# Antibody Fv design against the CS domain of rice OsI_027940

The target is the CS domain of the uncharacterized protein OsI_027940 from Oryza sativa subsp. indica.

Target sequence: SRHPEVKWAQRIDKVYITVQLADAKDAKVNLEPEGVFSFSATAGTDGNLYESKLELNDKVNVEESKISVGVRSIFCIVEKAEAKWWKKLV

Starting Fv, numbered sequentially along each chain: VH: QVQLVQSGAEVKKPGSSVKVSCKASGGSLNFNPISWVRQAPGQGLEYLGYIASLGGTPRYNQKFKGRVTITADKSTSTAYMELSSLRSEDTAVYYCARPPEDVISPYLIYYWGQGTMVTVSS VL: DVVMTQSPLSLPVTLGQPASISCRSSQSLVNSNGNTYLYWFQQRPGQSPRRLIYKVSNRDSGVPDRFSGSGSGTDFTLKISRVEAEDVGVYYCMQRSGYSVTFGQGTKLEIK

Predicted complex (target, then binder):
Amino acid sequence: SRHPEVKWAQRIDKVYITVQLADAKDAKVNLEPEGVFSFSATAGTDGNLYESKLELNDKVNVEESKISVGVRSIFCIVEKAEAKWWKKLV
Amino acid sequence: QVQLVQSGAEVKKPGSSVKVSCKASGGSLNFNPISWVRQAPGQGLEYLGYIASLGGTPRYNQKFKGRVTITADKSTSTAYMELSSLRSEDTAVYYCARPPEDVISPYLIYYWGQGTMVTVSS
Amino acid sequence: DVVMTQSPLSLPVTLGQPASISCRSSQSLVNSNGNTYLYWFQQRPGQSPRRLIYKVSNRDSGVPDRFSGSGSGTDFTLKISRVEAEDVGVYYCMQRSGYSVTFGQGTKLEIK
């Protein structure tokens, strides 16, 4: 499988994750309370499989987190379990 | 629009295993988190565990530790629950359930399958 | 594990009268983020469960406004302001704490 480029930004209470994958099909996102983010989708004319798994800096609140699948990317708003600044995404 | 279609009823002997399938379809935003819940005849609801889509870790109710295995086939959007070492007490309707389309939390159970009756008898 | 205790377990109600179902948890359900992950489900005879209320008091789309949820900490209540014949069934509370998901025992609502 292939690995898409992932961009991120944060606020004290949230992490914004962007998976840069155009025209993603059958996108699947998983987020676990311990801070594990998983992504898979197919994209491109050949239908290649793209996958990513990130062990995030800290625990997250899955129920309050949101996903949006766009034409150019998949955008996730991840709620932090504790409001604090992270030094790194992973 | 979202549909969860489960495999048909099963009659099993004690000591055997059963594997129930749950196929998810509908919607343009298919998240694969699938939870499993059972209900013995005349009894309440009991949570078994869940699996996120491919790449996620299955999680189990400790009561069923060692007997339940939850898996998923990403290519067919199908989740499976296998229960081994069956006893008469495992006779129940087994449900799969999932969150709404734009929610990635397996705990926000909203859509339910039709249920699969598993009868364990000698 | 968090134990969810419902009362009453059987609730006969006259049509048009109010009904109240209690759910108590063995520990506080308040998450560190301030939210409380407590849900109510209805199961009509012969049907799969249907979610009514999420996060204590939020009614799902299509749920009549005669249903309301309230409570905090360890004590929660589902109220039906005027019981209708279609409300017959079993009602369950459900909690989520971390990876733990547990249901109450159920409250069977019957007419009469």

Every structure and effect described here comes from computational prediction, not measurement.

1. If you make heavy-chain V103R, predicted binding goes up sharply. V103, in CDR-H3, has no stable contact, whereas arginine hydrogen-bonds to the backbone of target E63 and lies against target K66 despite their like charges. The pose shifts: heavy-chain S53 and D102 gain hydrogen bonds to the backbones of target V29 and I67, while heavy-chain F31 and A52 lose some packing. The new bonds probably outweigh those losses. This becomes the working design.

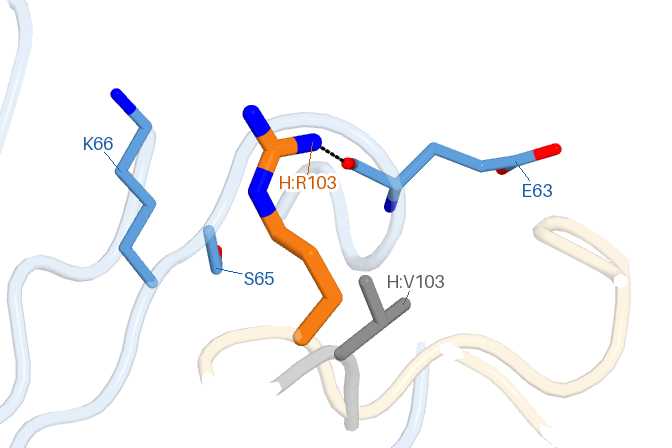
Heavy-chain V103R, with the old side chain in gray, the new one in orange, and target E63, S65 and K66 in blue. Dashes in these pictures mark polar contacts in a single prediction; a bond that most other predictions lack is treated as absent in the text.

2. Upon heavy-chain N30W, the complex is predicted to form less readily. This CDR-H1 position trades a faint contact with target D26 for packing against target K28. Heavy-chain framework residue K74 also ends up near that lysine, so repulsion may contribute.

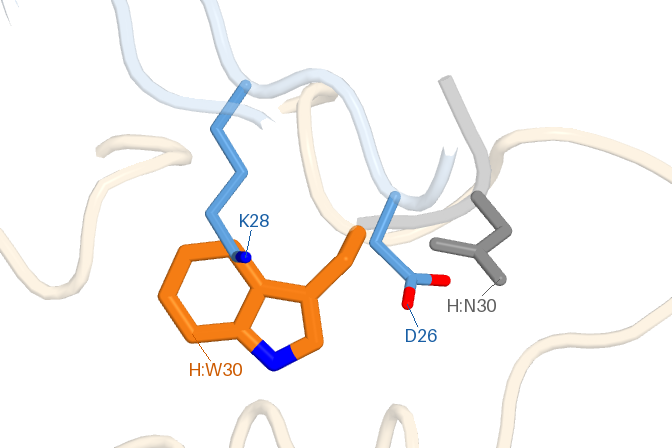
Heavy-chain N30W with target D26 and K28.

3. If heavy-chain F31Y, N32R and Y107N are made, the Fv is expected to bind far worse. In CDR-H1, Y31 keeps the contact with target K28, and R32 only grazes target I67 from a previously unengaged position. In CDR-H3, N107 loses the tyrosine's packing against target E63. No single substitution can be blamed.

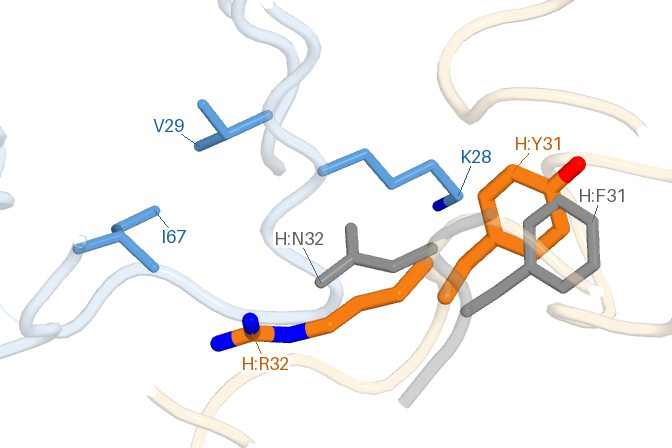
Heavy-chain F31Y and N32R with target K28, V29 and I67.

4. If you make heavy-chain N32W, R103L and I104G, predicted binding stays about level. The pose shifts, W32 reaches target K28, and L103 exchanges the arginine's contacts for packing against target V29, L31 and S65. G104 forms backbone hydrogen bonds with target V29 and L31, where isoleucine had packed. These gains may offset the lost hydrogen bonds of heavy-chain S53, D102 and R103. The working design is unchanged.

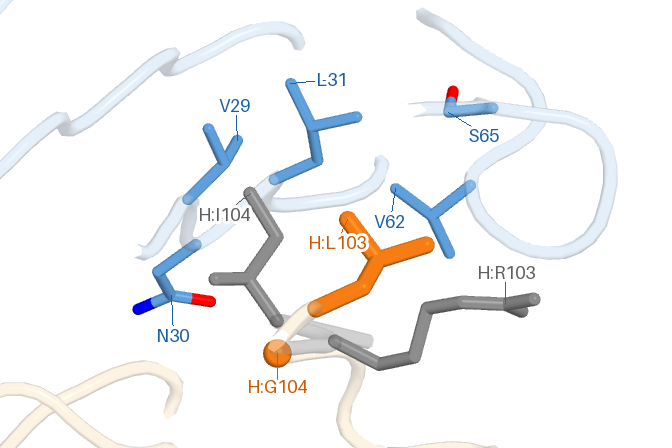
Heavy-chain R103L and I104G with target V29, L31 and S65, the old binder overlaid on the new pose.

5. Upon light-chain N35Y, the modelled complex forms about as readily. In CDR-L1, asparagine hydrogen-bonds to target E64, while tyrosine rests against target E64 and E79 and hydrogen-bonds to the latter. Heavy-chain N30 and F31 gain contacts as S53 and Y107 on that chain lose theirs, suggesting an even trade. The substitution is set aside.

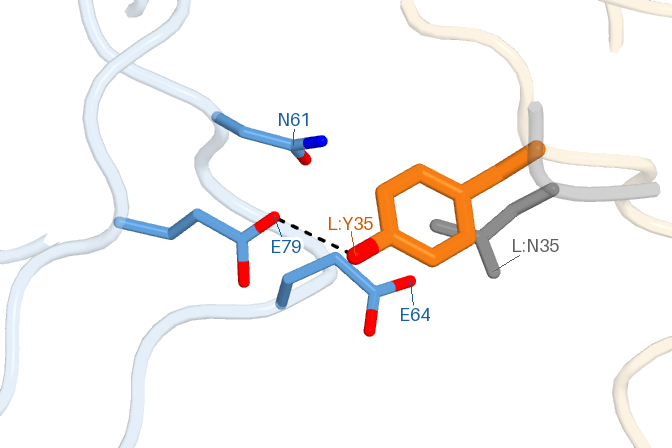
Light-chain N35Y with target N61, E64 and E79.

6. If heavy-chain E101V is made, the Fv is predicted to bind about equally well. Both side chains only brush target I67, which may explain why removing this CDR-H3 charge matters little. E101 stays.

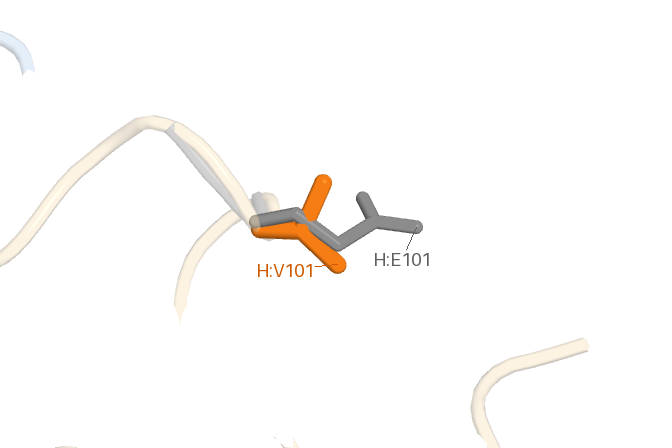
Close-up of heavy-chain E101V.

7. If you make heavy-chain L54P, D102L and S105N, computed binding drops steeply. In the working design, L54 in CDR-H2 covers target K28, V29, N30, S38 and F39, D102 pairs with the backbone of target I67, and S105 sits against helical target residues V62 and E63. The new design has no reliable pose, so the damage cannot be traced among these three sites.

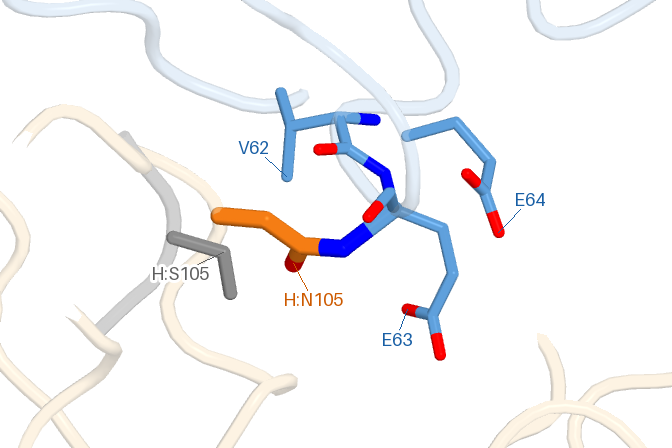
Heavy-chain S105N with target V62, E63 and E64.

8. Upon heavy-chain N32F, the complex is expected to form less readily. Asparagine has no lasting contact here. Phenylalanine reaches target K28, but heavy-chain L54 loses that same lysine and heavy-chain Y107 leaves target E63. The ring may displace more useful packing in this pose.

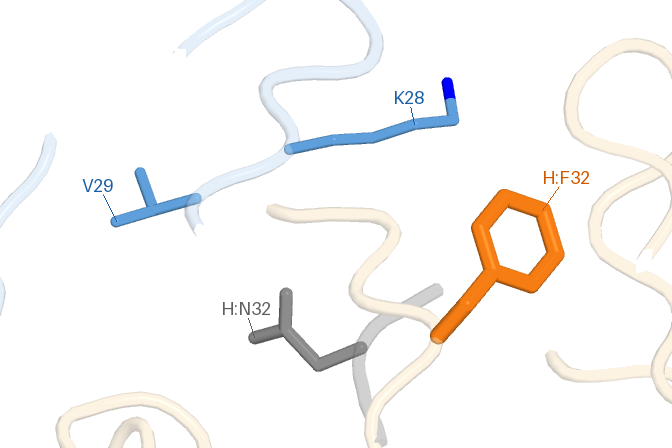
Heavy-chain N32F with target K28 and V29.

9. If heavy-chain S28E, L54I and S105K are made, the Fv is predicted to bind much worse. The small serines that touch target V69 (S28) and target V62 and E63 (S105) become long and charged, and the broadly packed L54 changes its branching. Poor fit is plausible, but there is no dependable pose to show it.

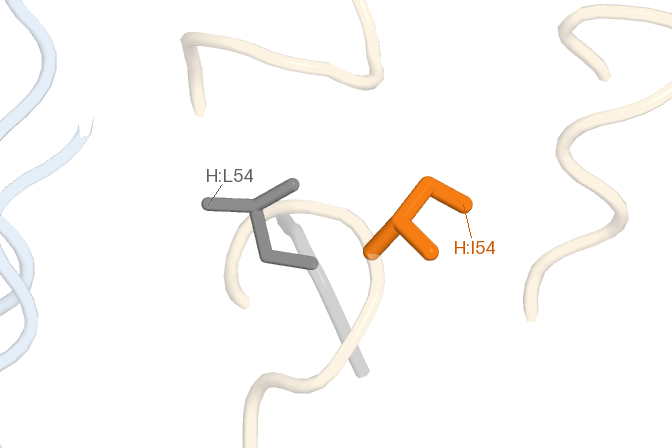
Heavy-chain L54I, with the old binder overlaid on the new pose.

10. If you make heavy-chain S28M, predicted binding stays roughly put. Serine packs against target V69, whereas methionine only skims target A24 and V69. This CDR-H1 position seems to accept a longer side chain without benefiting from it, and S28 stays.

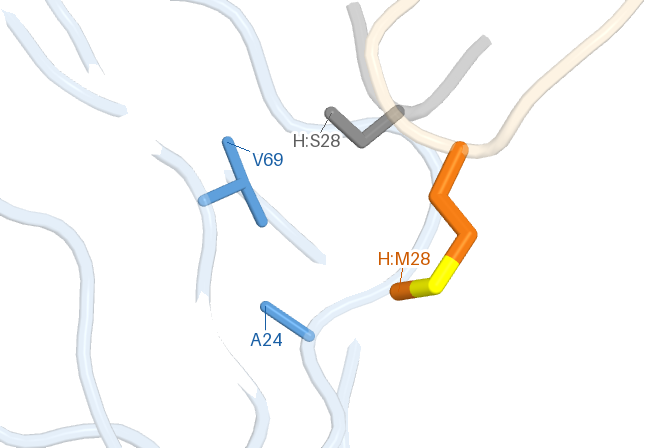
Heavy-chain S28M with target A24 and V69.

11. Upon heavy-chain N30S and S53T with light-chain N35Y, the complex is predicted to form more readily. Where N30 hardly reaches target D26, S30 hydrogen-bonds to target K28 and the backbones of target D26 and A27. T53 keeps the serine's bond to the backbone of target V29, and light-chain Y35 again trades a bond to target E64 for packing and a bond to target E79. Since N35Y alone is neutral in design 5, the gain probably needs one or both heavy-chain substitutions, perhaps because a small polar residue fits closely against the target loop. All three enter the working design.

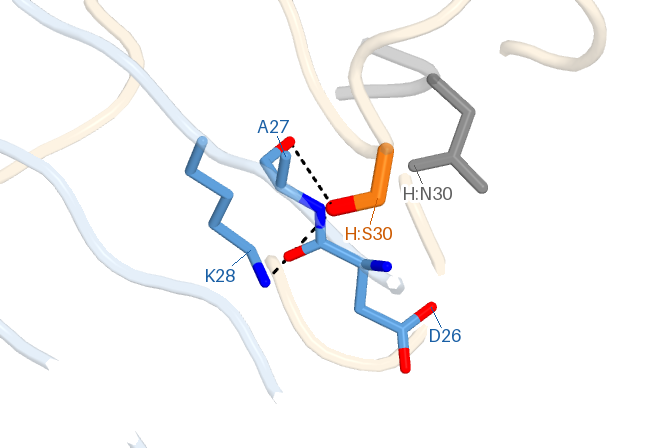
Heavy-chain N30S with target D26, A27 and K28.

12. If heavy-chain F31K, L54H and S105E are made, the Fv is expected to bind far worse. No trustworthy pose emerges, so only the old contacts offer clues. F31 lies lightly against target K28 and S105 against target E63, so both substitutions could bring like charges together. Histidine also puts a polar ring where L54 spans the target's strands.

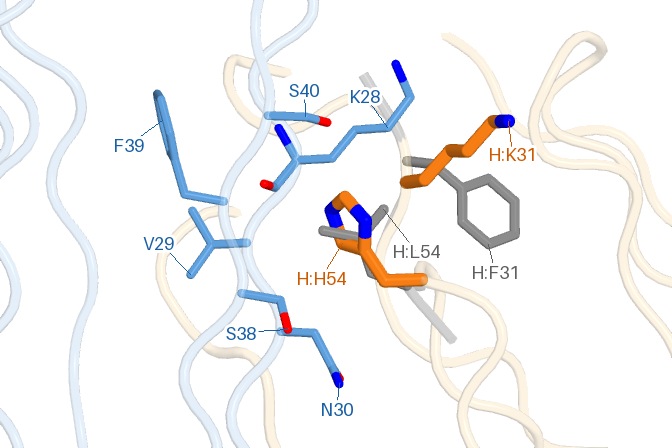
Heavy-chain L54H and F31K with target K28, V29, N30, S38, F39 and S40.

13. If you make heavy-chain L29H, F31V and R103Q, modelled binding goes down sharply. H29 keeps the leucine's contacts with target A27 and I67, while V31 loses an already marginal contact. Q103 lacks the arginine's bond to target E63 and only grazes target S65, K66 and I67. That loss fits design 1, but heavy-chain S28 and S30 lose contacts too, so the cause may be shared.

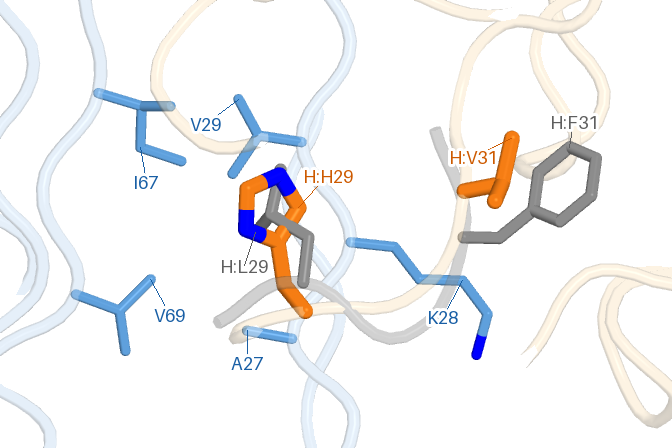
Heavy-chain L29H and F31V with target A27, K28, V29, I67 and V69.

14. Upon heavy-chain R103T, I104V and S105D, the complex is predicted to form far less readily. The original CDR-H3 stretch touches target L31, V62, E63, K66 and I67, and the altered Fv cannot be placed with confidence. Threonine may lack the arginine's reach, and aspartate may be repelled by target E63.

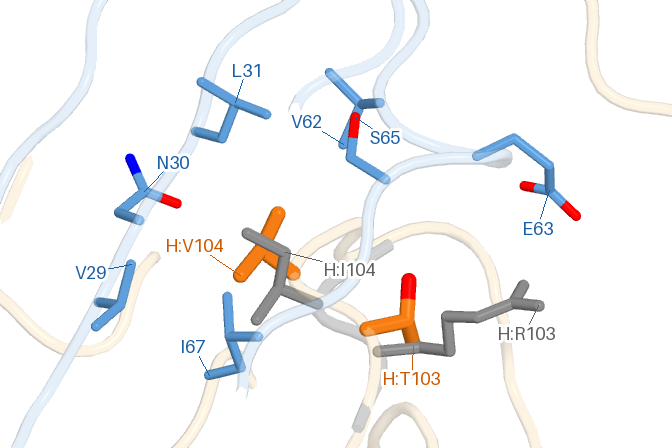
Heavy-chain I104V and R103T with target V29, L31, V62, E63 and I67.

15. If heavy-chain D102L and S105D are made with light-chain Y35N, the Fv is expected to bind much worse. The replaced residues contact target I67, V62 with E63, and E64 with E79, respectively, and the new pose is too uncertain to read. Designs 7, 9, 12 and 14 also replace S105 and lack a reliable pose. This suggests little room beside the target helix, although none of them changes S105 alone.

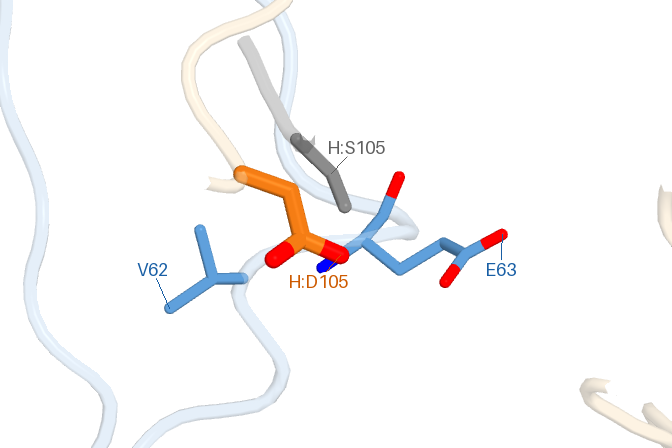
Heavy-chain S105D with target V62 and E63.

16. If you make light-chain Y35G, predicted binding goes down. Glycine gives up the ring's packing against target E64 and E79 and its hydrogen bond to E79. Heavy-chain L54 also loses target V29 and N30. As asparagine and tyrosine perform similarly in design 5, what seems to count is a side chain that can hydrogen-bond to this acidic patch.

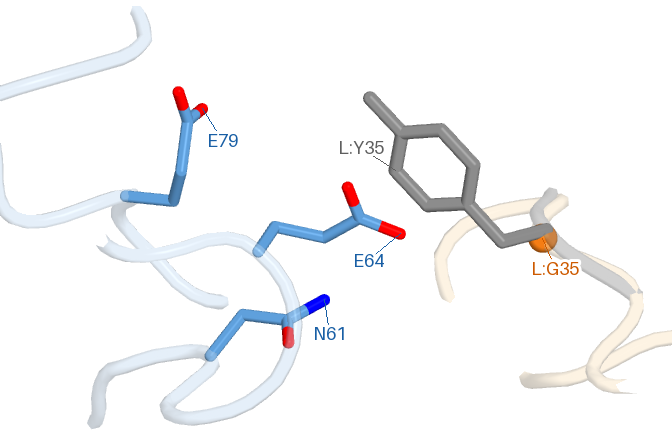
Light-chain Y35G with target N61, E64 and E79.

17. Upon heavy-chain L108F, the modelled complex forms less readily. This CDR-H3 leucine rests against target E63, while phenylalanine makes no consistent contact, perhaps because the rigid ring fits poorly. Heavy-chain S30 also loses its bonds to target D26 and A27.

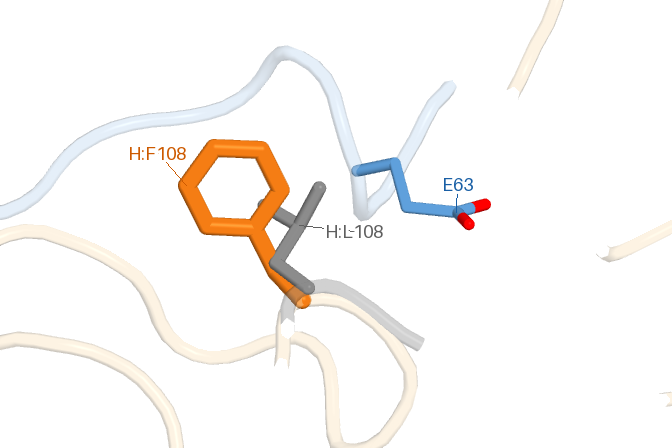
Heavy-chain L108F with target E63.

18. If heavy-chain L29M is made, the Fv is predicted to bind about as well. Leucine touches target A27 and I67, whereas methionine spreads over target K28, V29, I67 and V69. Neighboring heavy-chain S30 loses its bonds to target D26 and A27, which may cancel the wider packing. L29 stays.

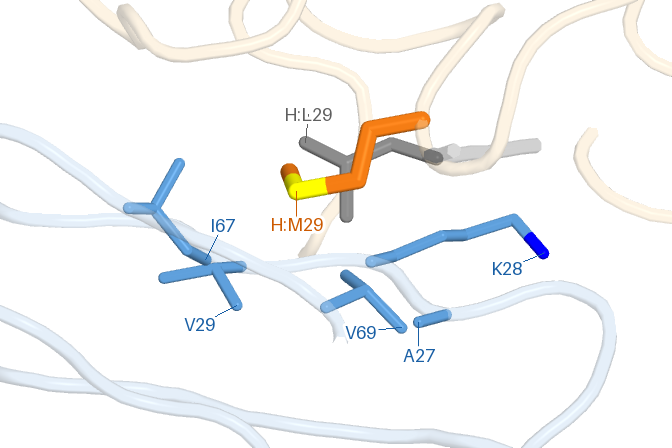
Heavy-chain L29M with target A27, K28, V29, I67 and V69.

19. If you make heavy-chain I104V, predicted binding goes up slightly. Isoleucine touches target L31 and I67, and the smaller valine keeps only the latter. Heavy-chain L29 also loses target I67, so the contacts do not explain the gain. V104 joins the working design.

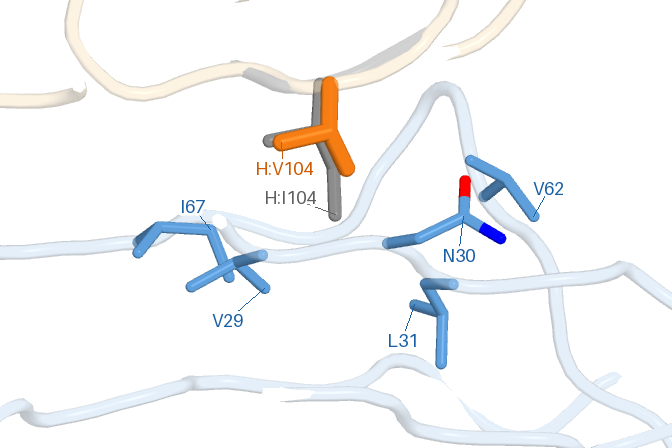
Heavy-chain I104V with target V29, N30, L31, V62 and I67.

Design 19 is the best overall, carrying heavy-chain N30S, S53T, V103R and I104V and light-chain N35Y. Its interface is confidently modelled, and it is predicted to bind far better than the starting Fv.

Final Fv: VH: QVQLVQSGAEVKKPGSSVKVSCKASGGSLSFNPISWVRQAPGQGLEYLGYIATLGGTPRYNQKFKGRVTITADKSTSTAYMELSSLRSEDTAVYYCARPPEDRVSPYLIYYWGQGTMVTVSS VL: DVVMTQSPLSLPVTLGQPASISCRSSQSLVNSNGYTYLYWFQQRPGQSPRRLIYKVSNRDSGVPDRFSGSGSGTDFTLKISRVEAEDVGVYYCMQRSGYSVTFGQGTKLEIK

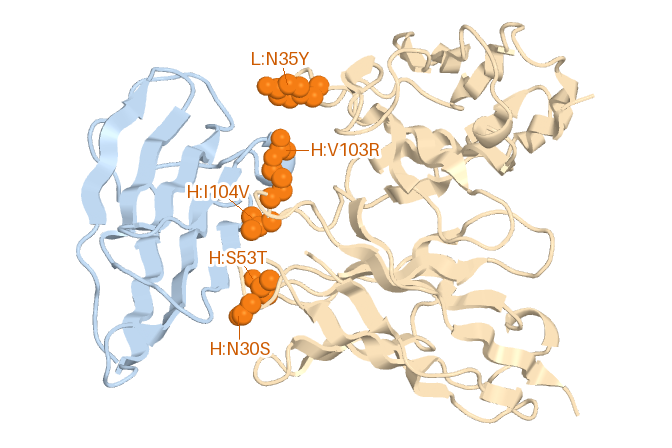
The final complex, with the target in pale blue, the binder in pale orange and the side chains that differ from the start as orange spheres.

Against this target, the predictions favor hydrogen bonds to exposed backbone, backed by close packing. Along target residues 62 to 67, the clearest preference is for arginine at heavy-chain 103, which reaches the backbone of target E63, although the shifted arrangement in design 4 does about as well. Around it, the favored heavy chain has backbone pairing at D102, a compact valine at 104, a small serine at 105 and leucine at 108. Along target residues 26 to 30, it has small hydroxyl-bearing residues at heavy-chain 30 and 53 and a broadly packed leucine at 54. The support for heavy-chain S30, T53, L54 and S105 rests on combined substitutions. The acidic target residues E63, E64 and E79 are met by positive charges at light-chain K55 and R96 and hydrogen-bond donors at light-chain Y35 and Y37, of which only position 35 is varied.

The predictions disfavor adding a lone aromatic ring at heavy-chain 30, 32 or 108, removing the side chain at light-chain 35, and combinations that put a larger or charged residue at heavy-chain 105. They show no clear benefit from methionine at heavy-chain 28 or 29, or from valine at heavy-chain 101.